# Designing a minibinder against an Aha1-like protein

The target is the Activator of Hsp90 ATPase homologue 1/2-like C-terminal domain-containing protein from Alphaproteobacteria.

Target sequence: MTDAQAVESLSLELTRVFQATRENVFRAWVDKDELKHWWGPKGFNTEIDTFDATPGGAYRLCMRAPDDSEHWLHGEFKEISPHDFLSMTWIWEGGDMAGHEMLVSITFTAVGDATEIKLTHSNLPSEGAVTAHNEGWTSALECFQETITGSA

Starting minibinder: MSEKEKIYIELQKQLNYIEKLLEIGKKSLADVFIEAMKEFKKLIKKMEKIDKSIANKFKTELLDLWLQFDVRINRN

The predicted pose of the binder on its target:
């Protein structure tokens, strides 16, 4: 018996508050035309192949890194509770993580006229992956923050 | 030493170098980091022609390094 259970339970959690309504914040996660403007760490460009934001719907997208390397991922939307909750599977297509299913869940909570999100990314395969994805999400959510403040 | 072992050693050295760039974590290293990542990718492609399993391990490292770039380098 290894520490497989501890690795299997590896997760990260991020909490952020955005000065936008729950409806607007939620839409940025389920509308592909909005999502492509902020998705991924700064320096990446997102290309969407499929994006069906309905329960059981599939998505597949590419995160193109600054060196033009392509990092494809896909998954399935599991639960969608409009303006409240969203969850989806997350499967990288390359590397030794190919086919390793993870779960991303986001809770959207009104705080006055603002929205707090709580993002969980679970079933990460290693502590190194936890660190990397935490920092990737940190950058992506800052891109999102910039998108909201520049929403003209 | 076999070609595979030589390339593996180069991959480990390049990975260690990139990890040190992340540890330093200064925006002035952004271009150096990007060039180091391009060299890493070239080595991974060489390994892929020899041993896909080993190459795949380093492809995961490549992704993980890119995920850290903005926070560790580009914003400092």
């Amino acid at each position: 018996m290894t520490d497989a259970q501890a690795v299997e339970s590896l997760s990260l959690e991020l909490t952020r508050v955005f000065q936008a309504t729950r409806e607007n914040v939620f839409r940025a996660w389920v509308d592909k035309d909005e999502l492509k403007h902020w998705w991924g760490p700064k320096g990446f460009n997102t290309e969407i192949d499929t994006f069906d934001a309905t329960p059981g719907g599939a998505y597949r997208l590419c995160m193109r890194a600054p060196d033009d390397s392509e990092h494809w991922l896909h998954g399935e939307f599991k639960e969608i509770s409009p303006h409240d909750f969203l969850s989806m599977t997350w499967i990288w297509e390359g590397g030794d993580m190919a086919g390793h299913e993870m779960l991303v869940s986001i809770t959207f909570t009104a705080v006055g006229d603002a929205t707090e999100i709580k993002l969980t990314h679970s079933n990460l395969p290693s502590e190194g992956a936890v660190t990397a994805h935490n920092e990737g999400w940190t950058s992506a959510l800052e891109c999102f923050q910039e998108t909201i403040t520049g929403s003209a | 030493m076999s070609e595979k072992e030589k390339i593996y050693i180069e991959l480990q050295k390049q990975l260690n170098y990139i990890e040190k760039l992340l540890e330093i974590g200064k925006k002035s290293l952004a271009d150096v980091f990007i060039e180091a990542m391009k060299e890493f990718k070239k080595l991974i492609k060489k390994m892929e022609k020899i041993d896909k399993s080993i190459a795949n391990k380093f492809k995961t490292e490549l992704l993980d390094l890119w995920l850290q770039f903005d926070v560790r380098i580009n914003r400092n």

All structures and binding outcomes here are computational predictions, and none has been measured.

## L62H

What happens when histidine replaces Leu62 in the binder's third helix? The substitution is predicted to weaken binding greatly. Leucine rests against target His71, but the variant cannot be placed reliably, leaving the cause unclear. The starting design remains the template, the best design so far and the base for further substitutions.

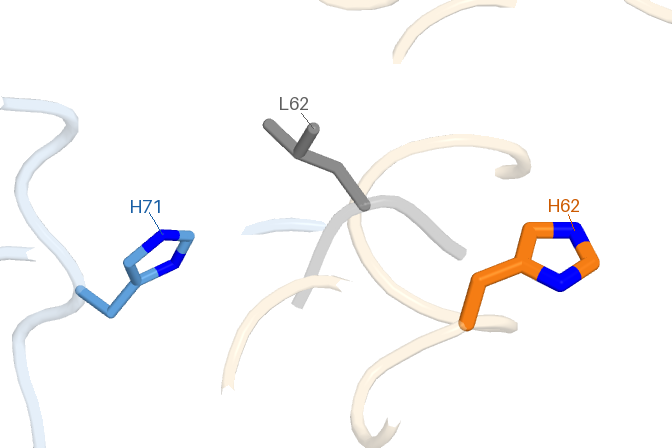
L62H is overlaid on the template's pose near target His71, with the old side chain gray, the new one orange and target residues blue. Only one of the repeated predictions is pictured each time, with dashes for its possible hydrogen bonds; some don't hold up in repeat predictions, and the text doesn't count them.

## L63I and V71Y

How do isoleucine at 63 and tyrosine at 71 fare in the same helix? The pair is computed to be highly unfavorable. Ile63 still meets target His71 and Trp92, while Tyr71 keeps target Glu135 and Thr138 but loses Ser139. Binder Lys41 and Trp66 also lose hydrogen bonds to target Asp67, suggesting a wider disturbance of the fit.

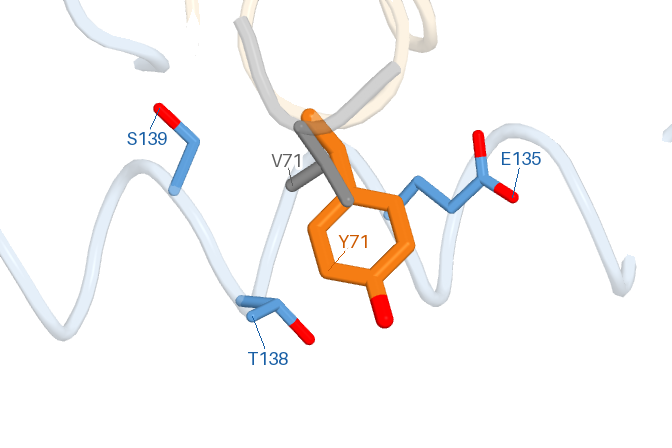
V71Y is shown with target Glu135, Thr138 and Ser139.

## N56R and L63Y

What if two side chains in helix 3 grow larger? This design is expected to be a much weaker binder. In the template, Asn56 touches target Gly95 and Asp96, and Leu63 lies against target His71 and Trp92. Crowding is plausible, but there is no trustworthy pose in which to check it.

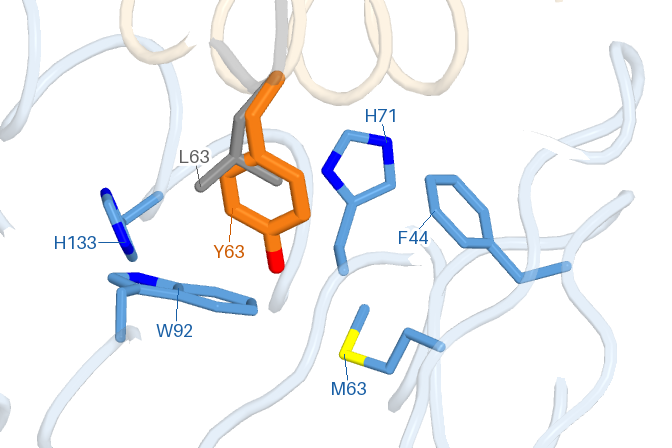
L63Y is overlaid on the template's pose among target Phe44, Met63, His71, Trp92 and His133.

## N56D and T60N

What comes of exchanging two polar residues one helical turn apart? Binding is predicted to weaken sharply. Binder Thr60 hydrogen-bonds to both the backbone and side chain of target Asp96 and touches target Met97. Asparagine may not reproduce that geometry, and Asp56 could repel the target's aspartate, though the variant's placement is uncertain.

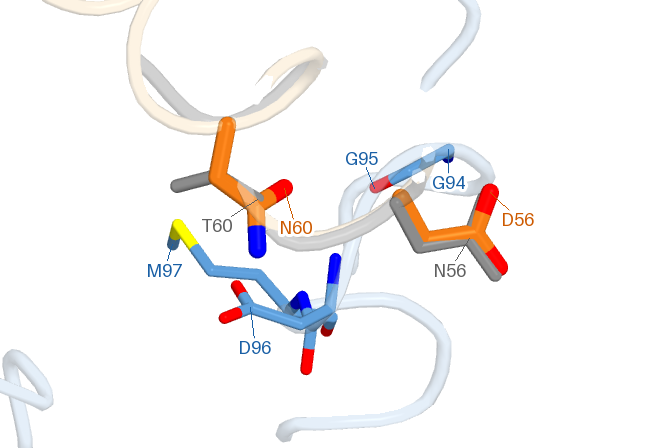
T60N and N56D are overlaid on the template's pose beside target Gly94, Gly95, Asp96 and Met97.

## V71Y and R72N

Does tyrosine at 71 behave differently with asparagine next door? This combination is also computed to be very unfavorable, and it yields no dependable pose. Replacing Arg72 removes the positive partner in a salt bridge with target Glu135. That is a likely cost, but it cannot be separated from the tyrosine's effect.

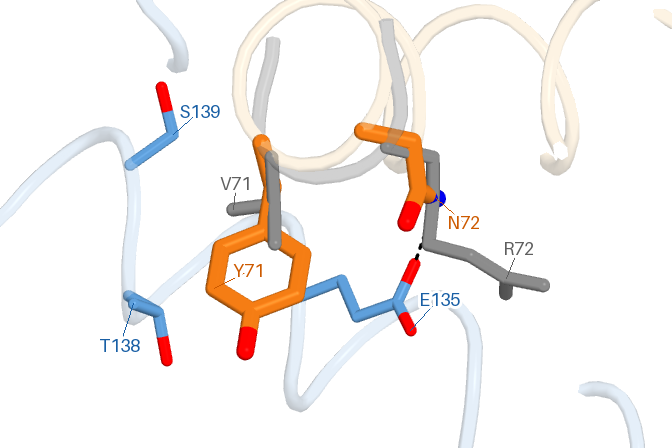
V71Y and R72N are shown with target Glu135, Thr138 and Ser139.

## N56D

What does aspartate at 56 do alone? It is predicted to weaken binding, so the template stays. Like asparagine, it touches target Gly95 and Asp96 and makes a backbone hydrogen bond with the latter. The unchanged contacts do not explain the loss, although neighboring negative charges might contribute.

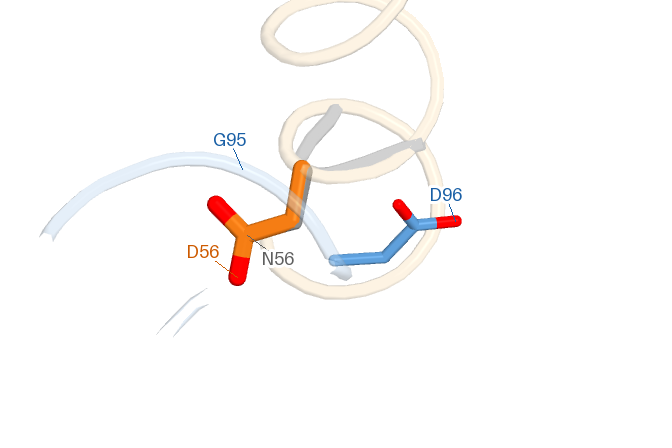
N56D is shown beside target Gly95 and Asp96.

## V32E

What if glutamate replaces Val32 in helix 2? The design is expected to be a stronger binder and becomes the template. Neither side chain makes lasting contact with the target, so the interface offers no direct explanation.

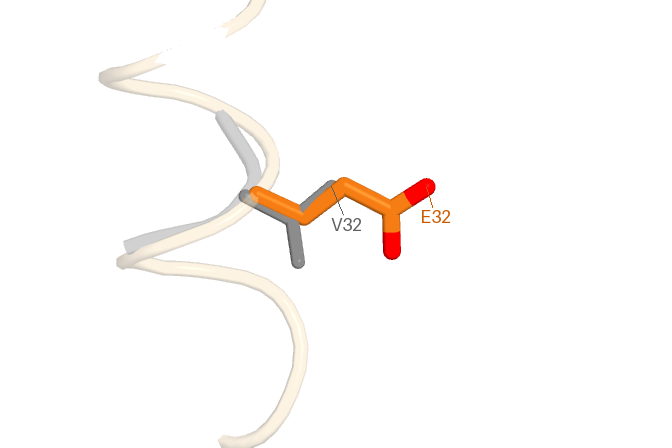
V32E is shown with no target residue near enough to draw.

## L63I and Q68N

How does the new template take isoleucine at 63 with a shorter amide at 68? These substitutions are predicted to weaken binding severely. Ile63 retains target His71 and Trp92, but Asn68 only grazes target Ala132 and Glu135, against which glutamine packs. Despite some new packing elsewhere, binder Lys41 and Trp66 again lose their hydrogen bonds to target Asp67, a pattern common to both L63I designs.

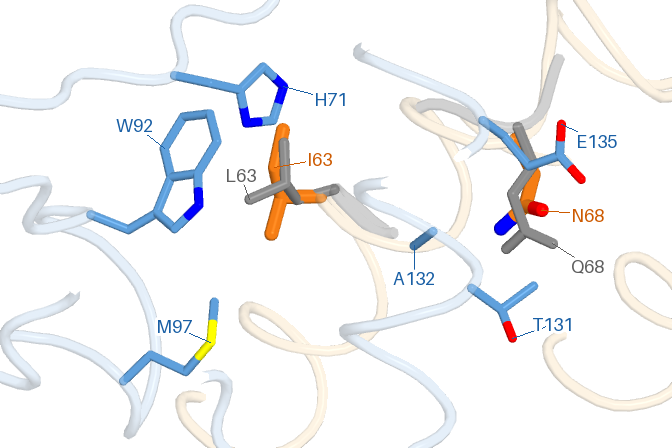
L63I and Q68N are shown with target His71, Trp92, Met97, Thr131, Ala132 and Glu135.

## W66R and L67F

What about arginine and phenylalanine side by side in helix 3? The result is computed to be strongly unfavorable. Binder Trp66 covers target Phe44, Ala65 and Pro66 and hydrogen-bonds to target Asp67, while binder Leu67 fits against target Ala132 and His133. Added charge or altered shape could upset this packing, but no reliable pose shows how.

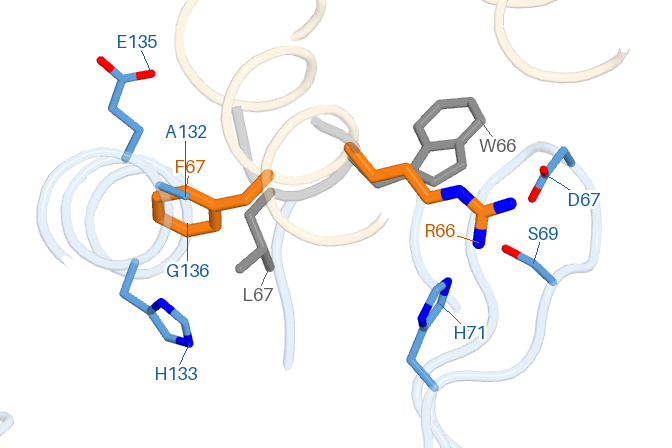
W66R and L67F are overlaid on the template's pose near target residues including Asp67, His71, Ala132 and His133.

## L62H and D64S

What happens when histidine at 62 comes with serine at 64? The pair is predicted to strengthen binding, and both join Glu32 in the template. His62 hydrogen-bonds to target Asp67, which leucine only brushes. Ser64 touches target Ala132 more lightly than aspartate does, but removes a negative charge facing a rather acidic site.

Since L62H alone is computed to be very unfavorable in the starting design, histidine cannot simply take the credit. Its effect may depend on Ser64 or Glu32.

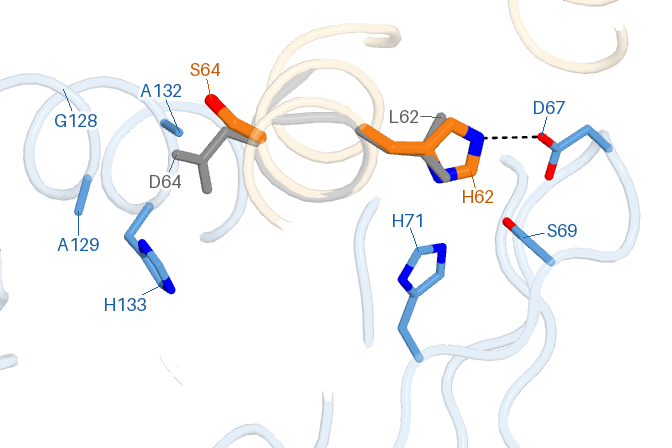
L62H and D64S are shown with target residues including Asp67, His71, Gly128 and Ala132.

## N56D on the updated template

How does aspartate at 56 fare in this background? Predicted binding is about the same, and the substitution is not kept. Packing against target Gly95 and Asp96 persists, as does the backbone hydrogen bond. The earlier penalty seems to depend on context, in a way these contacts do not reveal.

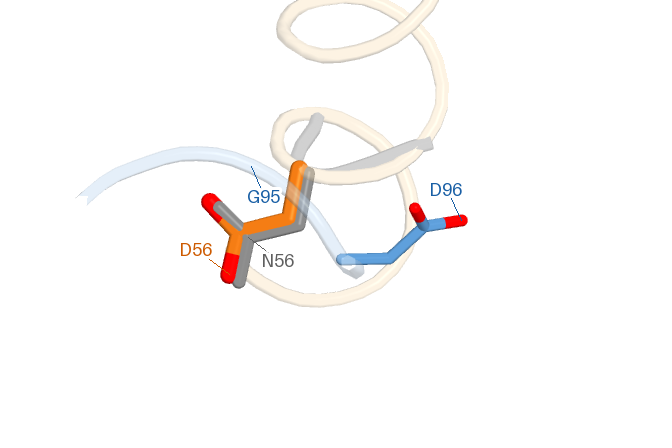
N56D is shown with target Gly95 and Asp96.

## H62M and L67F

What do methionine at 62 and phenylalanine at 67 bring? This design is expected to be a far weaker binder. Phe67 reaches more of the target than leucine, including Pro41 and Trp92. However, Met62 rests on target Ser69 and lacks histidine's hydrogen bond to target Asp67, and binder Trp66 loses its own bond to that aspartate. The broader packing apparently fails to make up for what is disturbed.

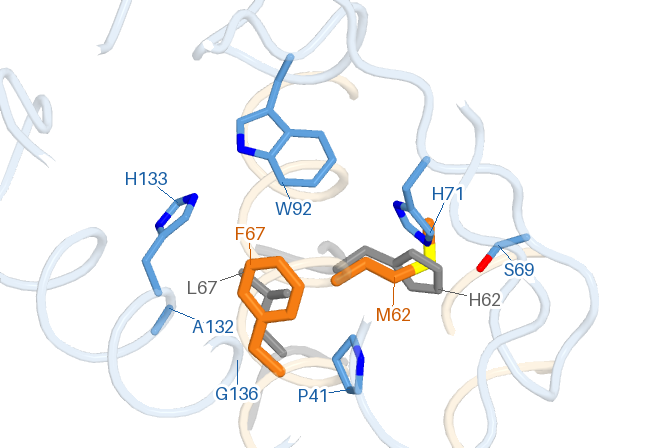
L67F and H62M are shown with target residues including Pro41, Ser69, Trp92 and His133.

## S64L and V71F

What if positions 64 and 71 both take larger, nonpolar side chains? The change is computed to be favorable, and both substitutions enter the template. Where serine only skims the surface, Leu64 settles against target Ala129 and Ala132, whose methyl groups suit a hydrophobic partner. Phe71 keeps valine's contacts with target Glu135 and Thr138. Fuller coverage of this target helix may explain the gain, though neither substitution is tested alone.

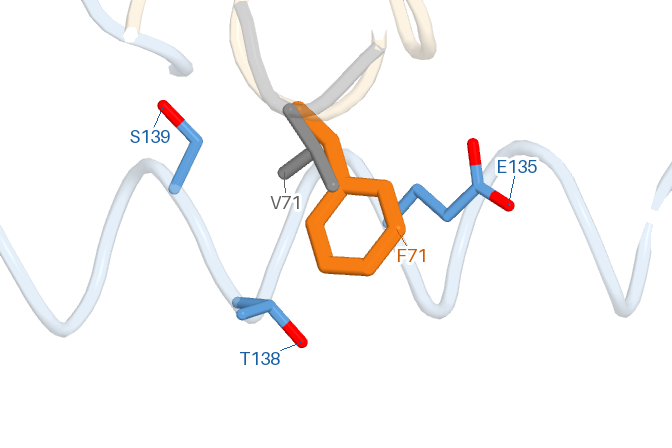
V71F is shown with target Glu135, Thr138 and Ser139.

## F69D

How does helix 3 respond to aspartate in place of Phe69? Binding is predicted to weaken greatly. Phenylalanine barely reaches target Pro66, and aspartate makes no stable contact. Yet the binder shifts, and its Asp70 loses contact with target Lys42 and Ser139, including the hydrogen bond to the serine. The ring may therefore support the binding geometry indirectly.

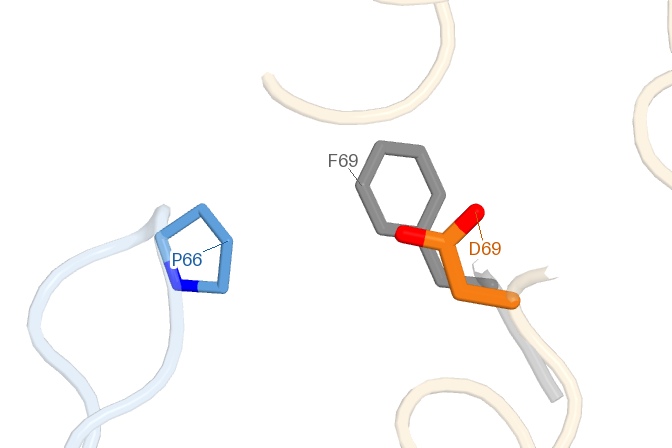
F69D is shown near target Pro66.

## K41L and W66V

What follows from leucine at 41 in helix 2 and valine at 66 in helix 3? The pair is computed to be roughly neutral and is not adopted. Both positions give up hydrogen bonds to target Asp67, but Val66 keeps target Phe44 and Ala65 and adds His71. Binder Ile34 and Met37 now lean on target Asp67, which may compensate.

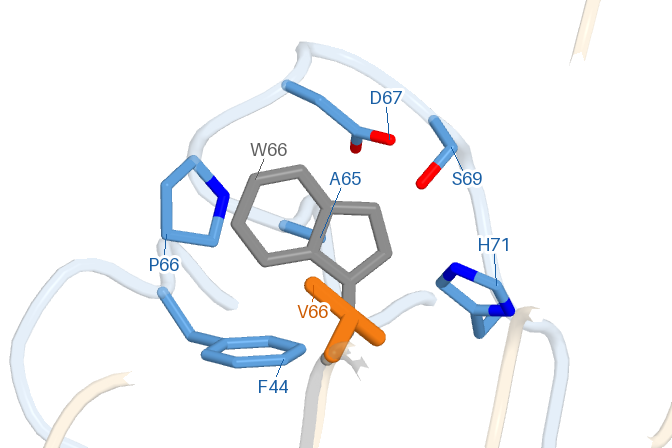
W66V is shown with target Phe44, Ala65, Pro66, Asp67, Ser69 and His71.

## K38R and W66E

What about arginine at 38 in helix 2 with glutamate at 66? The design is expected to bind about as well as the template, which is retained. Arg38 keeps lysine's contact with target Asp67 and adds a salt bridge to target Asp68. Glu66 loses tryptophan's packing against target Phe44 and Pro66 and lies near the like charge of target Asp67, but hydrogen-bonds to target His71. These gains and losses may cancel.

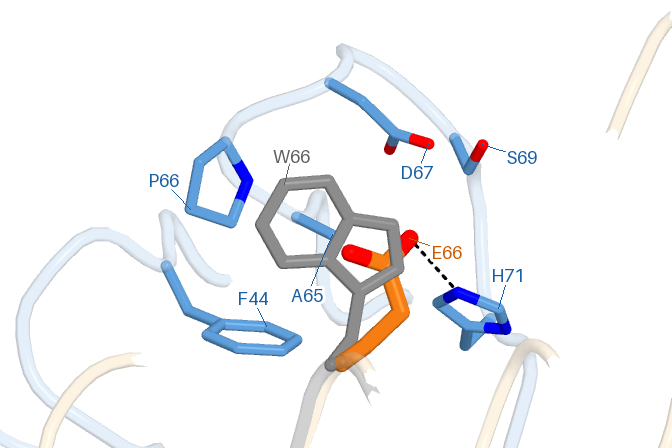
W66E is shown with target Phe44, Ala65, Pro66, Asp67, Ser69 and His71.

## What this target wants from a binder

The best design carries V32E, L62H, D64L and V71F, and is expected to be a much stronger binder than the starting one.

Its sequence: MSEKEKIYIELQKQLNYIEKLLEIGKKSLADEFIEAMKEFKKLIKKMEKIDKSIANKFKTEHLLLWLQFDFRINRN

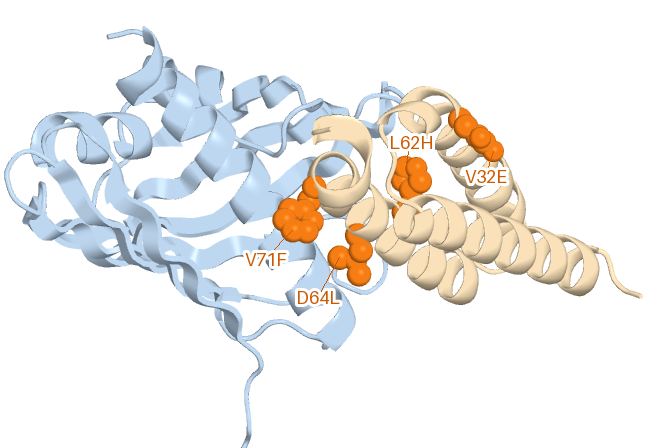
The final complex shows the target in pale blue and the binder in pale orange, with side chains that differ from the start as orange spheres.

The predictions favor an interface carried by binder helix 3, with a nonpolar center: Leu63 against target His71 and Trp92, and Leu64, Leu67 and Phe71 along the target helix from Ala129 to Thr138.

Around that center, they favor polar partners for a largely acidic rim. Binder Asn56 and Thr60 hydrogen-bond to target Asp96, binder Lys41, His62 and Trp66 to target Asp67, and binder Asp70 to target Ser139. Binder Arg72 and Arg75 form salt bridges with target Glu135 and Glu142, respectively. Position 66 tolerates valine or glutamate alongside the accompanying helix 2 substitutions, and binder Glu32 and Phe69 are favored despite little or no target contact.

The predictions argue against aspartate at 69 and, in some backgrounds, at 56. They also suggest caution with T60N, L63I, L63Y, N56R, H62M, W66R, L67F, Q68N, V71Y and R72N, although each appears only in paired substitutions, so its individual cost is unknown.